The target was alpha-amylase from Streptomyces.

Target sequence: MRTRRTTVATLTATALLGSGLALTASPAYAAPAPSCVKTRVYNTASDYTVQVRNACDRTVRVKIVMRLGRDSKCTTLRKGQYLYHRTTGLQTWKETVTC

Starting binder sequence: SSGKLSAAEVKELAKKIKSILRDRLKDALDDEALDIYATQIASALSKYPDKADEVAEAVADKIKLESGGKANQDDLDEVKDVIKKLAGLS

Modelled complex:
Amino acid sequence: MRTRRTTVATLTATALLGSGLALTASPAYAAPAPSCVKTRVYNTASDYTVQVRNACDRTVRVKIVMRLGRDSKCTTLRKGQYLYHRTTGLQTWKETVTC
Amino acid sequence: SSGKLSAAEVKELAKKIKSILRDRLKDALDDEALDIYATQIASALSKYPDKADEVAEAVADKIKLESGGKANQDDLDEVKDVIKKLAGLS
């Protein structure tokens, strides 16, 4: 006849660190290229060339982002390799990004 | 109404731009470079009337690099202001 009321809600919120690390994968995000990827611009009034060199110790994939013009293709660069992107007029370098 | 300038209007705009650039940059750029930039600016303002800020930044970056630093920041800022004024209206 006597009903027992047992309200033992033991919530051990075990916020263990071992599970919060796998979240940085943003697909399709173009991150800035590492500092070991070197970008140099060669400019005259009539001609414009972006030179990217992979001075990292690893293979990278990079794209040259441009103002007022098309970006370069995403390009795989092995250690020591170069990418050149030539334009005319006011199409100018904005950023070198990983892809 | 058409947003594009005629070829004659672009040439007249380029002459005006070249005169303005020469006043600020004659010691930083040779006359051939001044002529090419003036023509490029006039053409770009005709082609991209709503992108004056991008045109100004692109031009300032190119002039800074070509002049090897002889065009100081005040000169570059004035060039950008001129481009924006010519593209926009009051």

All structures and binding effects described here were predicted by computation, and none was measured.

The first mutant combined A44F in helix 2 with A58L in helix 3. Binder A44 had grazed target L90, while A58 had rested against target L90 and T92. The predicted change in binding was a large decrease, so the starting design remained the incumbent, the best design so far. No reliable complex was modelled. One or both larger side chains may have crowded target L90.

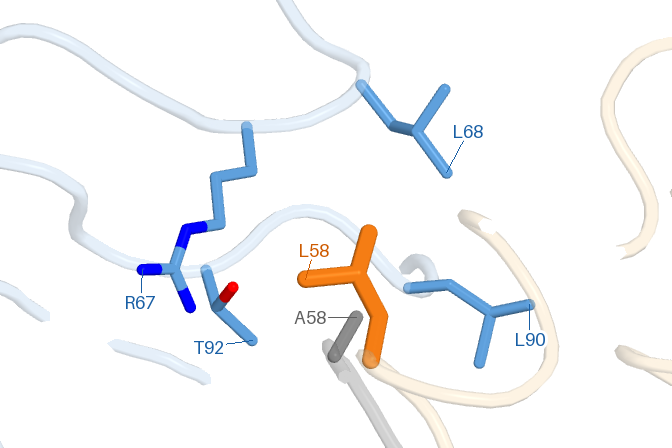
A58L is shown with target R67, L68, L90 and T92, with the old side chain in gray, the new one in orange and target residues in blue. Here and below, any dashes link polar atoms that lie close in one sampled model; a bond that most other predictions lack is treated as absent in the text.

D61G and K62M were made together in helix 3. Binder D61 had formed a salt bridge with target R67, while K62 had hydrogen-bonded to target N43 and the T44 backbone and lain against target Y48, L90 and T92. Under these mutations, predicted affinity moved sharply downward. No dependable pose emerged, plausibly because neither new residue could supply the lost side-chain polar interactions.

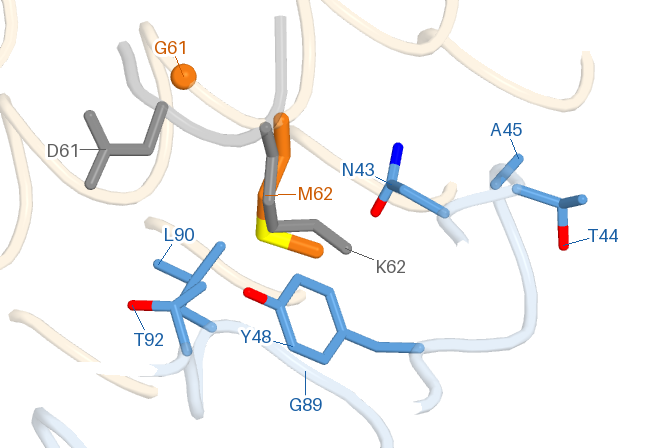
K62M and D61G are shown with target residues including N43, T44, Y48 and T92.

L65I altered a helix 3 leucine that had touched target V41 and N43. Given this mutation, the binder was expected to bind about as well as before, and the incumbent stayed. Isoleucine kept both contacts, although binder K62 lost a hydrogen bond to target N43. The position appeared tolerant of different branching.

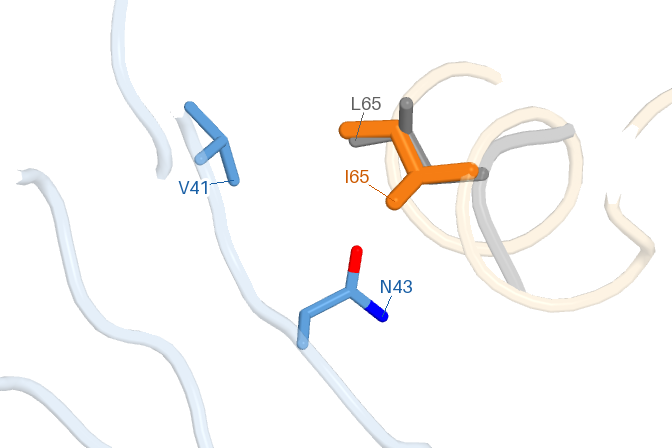
L65I is shown with target V41 and N43.

Y48W, in a binder loop, and V55M, in helix 3, enlarged residues that had both contacted target L68. With the binder so modified, its predicted affinity fell steeply. It could not be placed with confidence, which suggested that the space around target L68 did not accommodate one or both replacements.

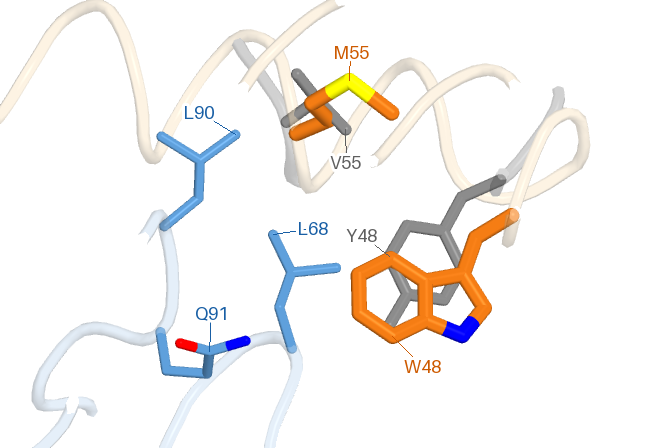
V55M and Y48W are shown with target L68, L90 and Q91.

E66A shortened a helix 3 glutamate that had lain against target T44 and A45 and hydrogen-bonded to the A45 backbone. Against the incumbent, this mutant's computed binding was judged far worse. No trustworthy complex resulted. Alanine probably lacked the reach and polarity to engage this stretch of the target.

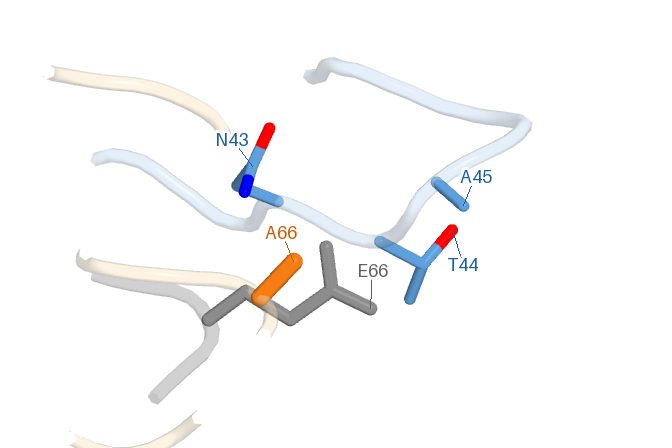
E66A is shown with target N43, T44 and A45.

Y48Q and V55P again replaced the binder tyrosine and valine that had touched target L68. The predicted effect on binding was a large decrease. The bound arrangement was uncertain. Glutamine may have covered the leucine poorly, and proline, which cannot donate a backbone hydrogen bond, may have disturbed helix 3.

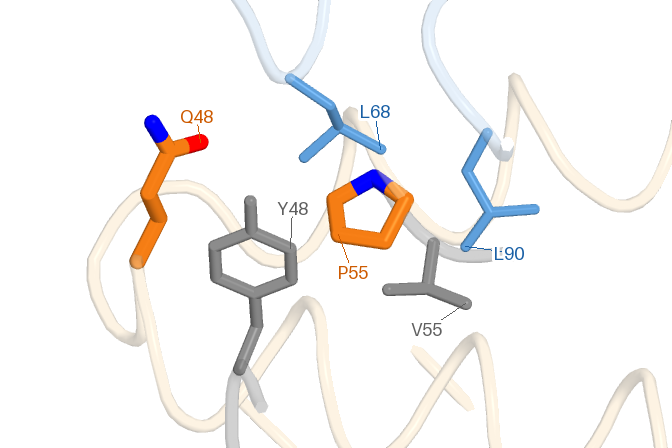
V55P and Y48Q are shown with target L68 and L90.

Y37H changed a helix 2 tyrosine that had rested on target A45. Under this mutation, modelled affinity moved far downward. No convincing pose was found. The smaller, more polar histidine ring was perhaps a poor partner for the target's alanine methyl group.

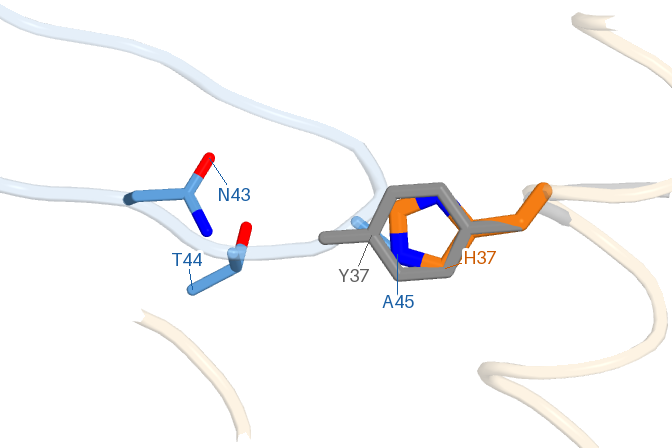
Y37H is shown overlaid on the earlier design's pose, with target N43, T44 and A45.

Q40I replaced a helix 2 glutamine that had hydrogen-bonded to the target A45 backbone and touched target G89 and L90. Given isoleucine here, the binder was predicted to bind much worse. Its placement became unreliable. Isoleucine has no side-chain amide, and its branching near the backbone may also have fitted poorly between the target loops.

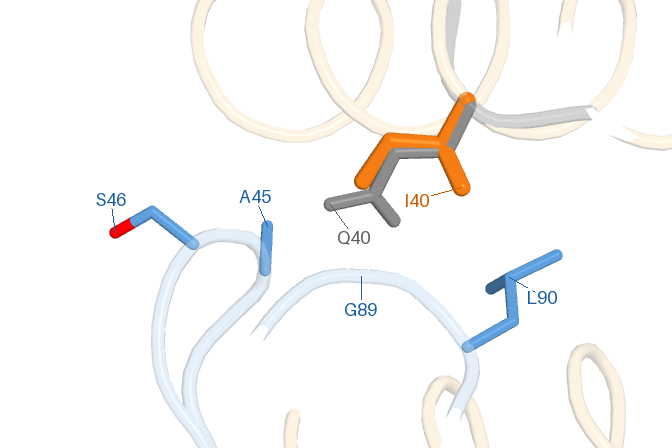
Q40I is shown overlaid on the earlier design's pose, with target A45, S46, G89 and L90.

Q40M exchanged the same glutamine, with its contacts to target A45, G89 and L90, for an unbranched nonpolar residue. With this modification, predicted affinity fell. Methionine preserved the G89 and L90 contacts but not the hydrogen bond. The milder loss than with isoleucine suggested that both shape and polarity mattered.

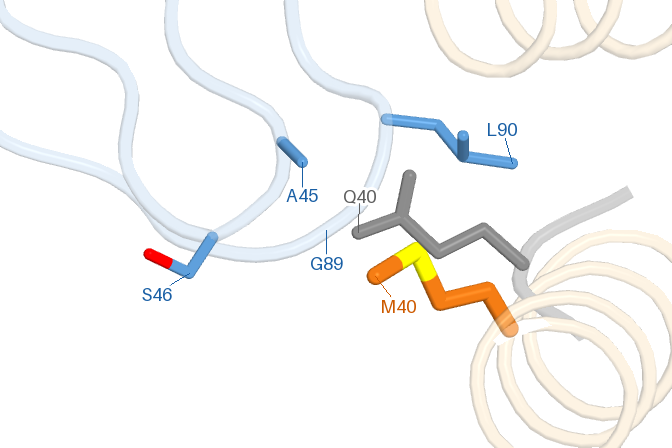
Q40M is shown with target A45, S46, G89 and L90.

A44S and K62E changed the binder alanine that had skimmed target L90 and the lysine that had bonded to target N43 and T44. Compared with the incumbent, predicted binding was judged far worse. No pose was reliable. Glutamate's carboxylate cannot donate hydrogen bonds as lysine does, a likely cause, although serine could have contributed.

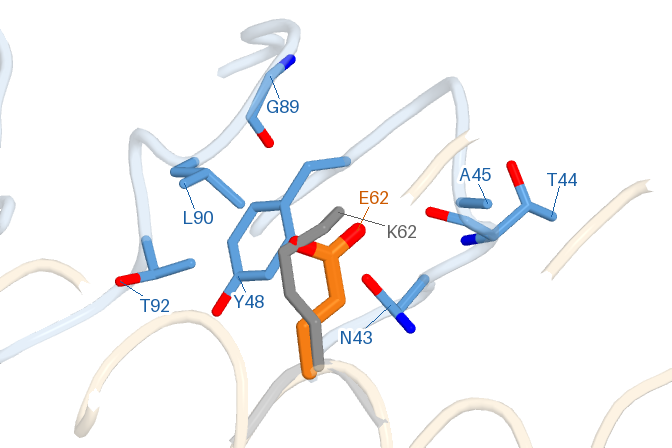
K62E is shown overlaid on the earlier design's pose, with target residues including N43, T44, Y48 and L90.

K62P alone replaced that lysine, which had also lain along target Y48, L90 and T92. The computed change in binding was a large decrease. No credible complex formed in the model. Proline probably both removed the side-chain hydrogen bonds and distorted helix 3.

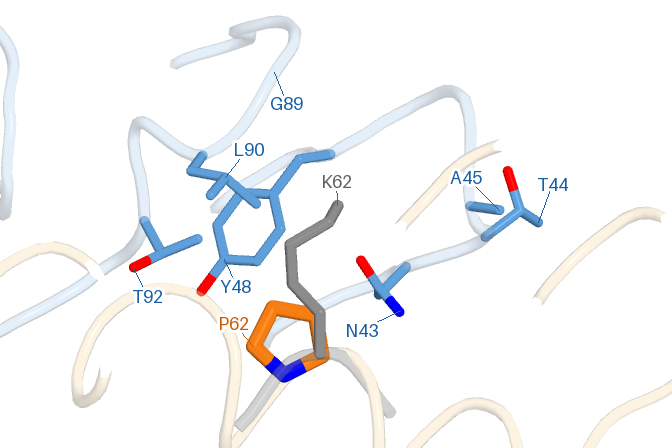
K62P is shown with target residues including N43, T44, L90 and T92.

A58V and K62R enlarged the binder alanine beside target L90 and T92 and the lysine bonded to target N43 and T44. Under this pair, predicted affinity moved upward, and the mutant became the incumbent. Binder V58 reached target R67, L68 and Q91 as well as L90 and T92. R62 gave up the L90 contact but kept lysine's hydrogen bonds and added others to the backbone of target A45, G89 and Q91. Elsewhere, binder A44 settled against target L90, and binder Y48 bonded to the target L68 backbone. Arginine's broad guanidinium group probably tied the target loops together while valine filled nearby space, but their contributions were not separated.

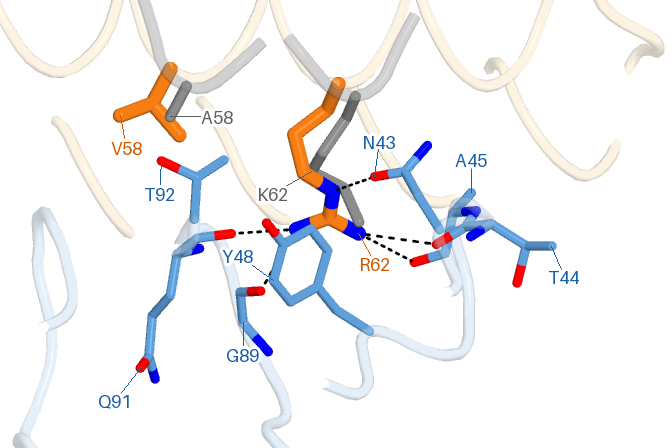
K62R and A58V are shown with target N43, T44, A45, Y48, G89, Q91 and T92.

L65G and E66T were added to this incumbent, in which L65 had touched target N43, and E66 had contacted target T44 and A45 and bonded to the A45 backbone. Given both mutations, the binder was expected to bind better, and both were carried forward. G65 only brushed target N43, while T66 hydrogen-bonded to N43 and touched T44. Binder Q40 lost its bond to target A45, and A44 its packing against target L90. Threonine's short polar side chain may have suited N43 once the neighboring leucine was gone, offsetting those losses, but neither mutation was tested alone.

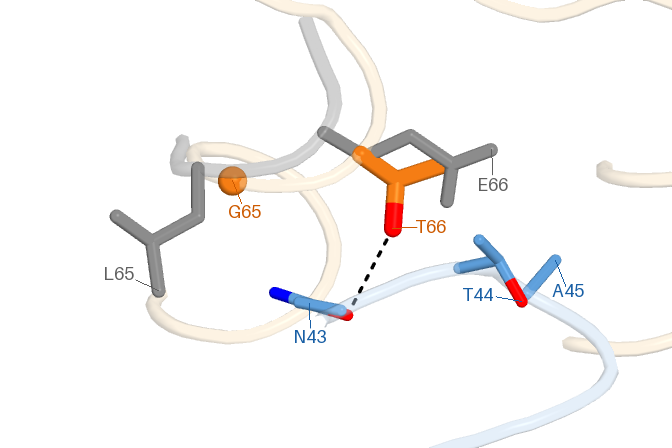
E66T and L65G are shown with target N43, T44 and A45.

D61L replaced the binder aspartate that had paired with target R67. With this change, predicted affinity held roughly steady, and the incumbent was retained. Leucine lost the salt bridge and lay against target T92 instead. Either the new packing compensated or the charge pair had contributed little.

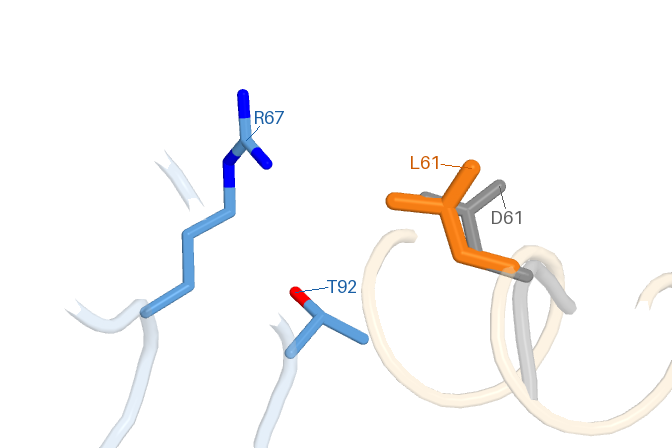
D61L is shown with target R67 and T92.

G65N and T66Q altered the binder glycine that had grazed target N43 and the threonine that had bonded to N43 and touched T44. Against the incumbent, modelled binding was judged worse. N65 hydrogen-bonded to target N43, Q66 touched target T44 and bonded to the A45 backbone, and binder Q40 and A44 regained their lost contacts. These gains did not explain the decline.

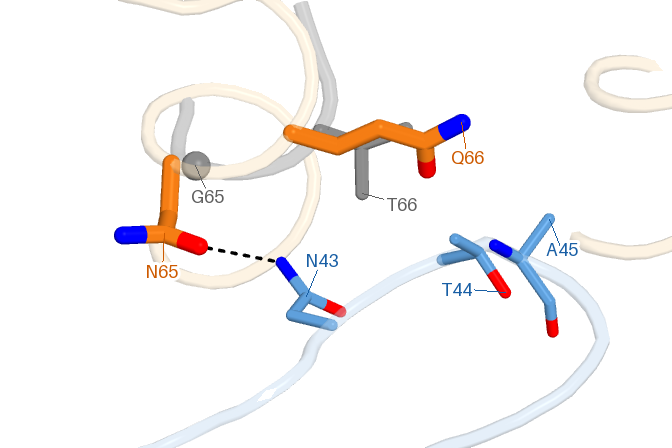
T66Q and G65N are shown with target N43, T44 and A45, with the old binder overlaid on the new pose.

Y48E and V55S introduced polar side chains at binder positions that had both rested on target L68. The predicted change in binding was a decrease. E48 made no persistent target contact, and S55 scarcely reached L68. The target leucine apparently needed nonpolar cover.

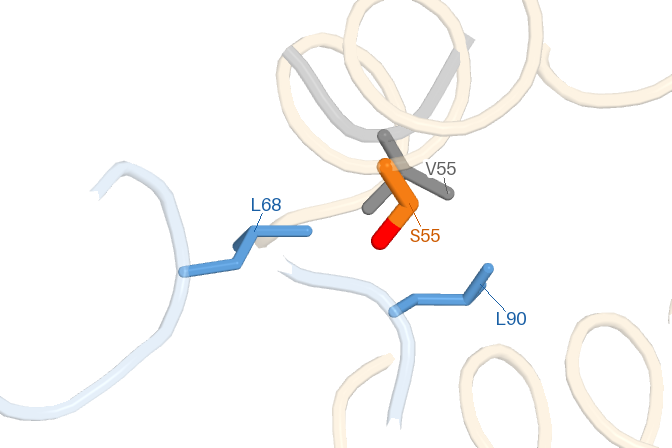
V55S is shown with target L68 and L90.

A33F enlarged a helix 2 alanine that had only skimmed target A45. Under this mutation, computed affinity moved downward. Phenylalanine lay against A45, but binder T66 exchanged its hydrogen bond to target N43 for simple packing. The ring may have shifted the binder enough to cost more than it added.

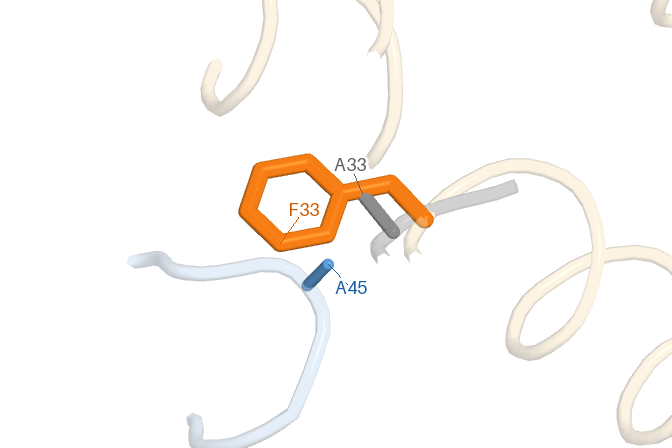
A33F is shown with target A45.

V59A trimmed a helix 3 valine that had contacted target L90. Given this mutation, the binder was predicted to bind better, and the mutant became the incumbent. Alanine still touched L90, binder Q40 and A44 now packed against it too, and Q40 recovered its hydrogen bond to the target A45 backbone. The smaller side chain probably let target L90 sit more snugly between helices 2 and 3.

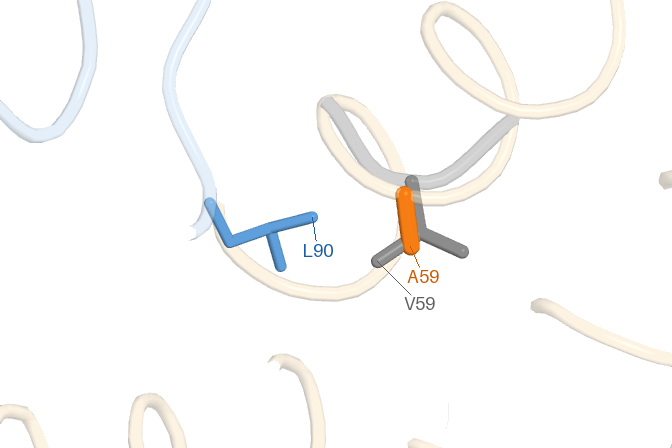
V59A is shown with target L90.

This last incumbent was the best design overall. It carried A58V, V59A, K62R, L65G and E66T, had a confidently modelled interface, and was predicted to bind far better than the starting design.

Final binder sequence: SSGKLSAAEVKELAKKIKSILRDRLKDALDDEALDIYATQIASALSKYPDKADEVAEVAADRIKGTSGGKANQDDLDEVKDVIKKLAGLS

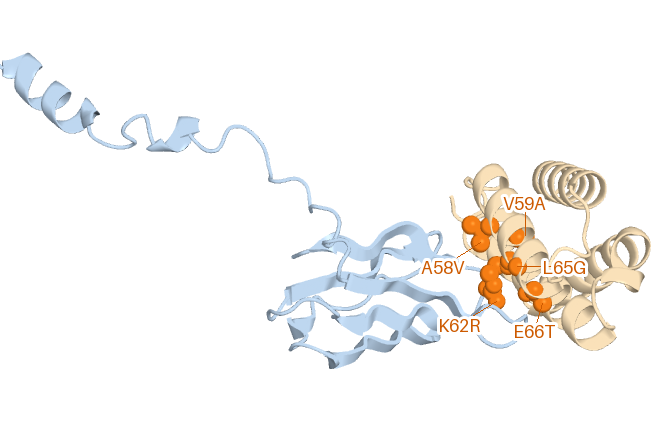
The whole final complex is shown with the target in pale blue, the binder in pale orange and the side chains that differ from the start as orange spheres.

Overall, the predictions favored a binder that hydrogen-bonded to the target's loop backbones and fitted closely around target L68 and L90. The polar contacts came chiefly from arginine at binder position 62, spanning target N43 to A45, G89 and Q91, from glutamine at 40, and from threonine at 66, introduced with glycine at 65. The favored packing used valine at binder position 58 and alanines at 44 and 59 around target L90, tyrosine at 48 on target L68 with valine retained at 55, and tyrosine at 37 on target A45. Binder position 61 accepted either aspartate or leucine.

The predictions disfavored phenylalanine at binder position 33, histidine at 37, nonpolar replacements at 40, proline at 62 and alanine at 66. They also went against paired mutations that put bulky residues at 44 and 58, replaced 48 and 55, or removed the positive charge at 62.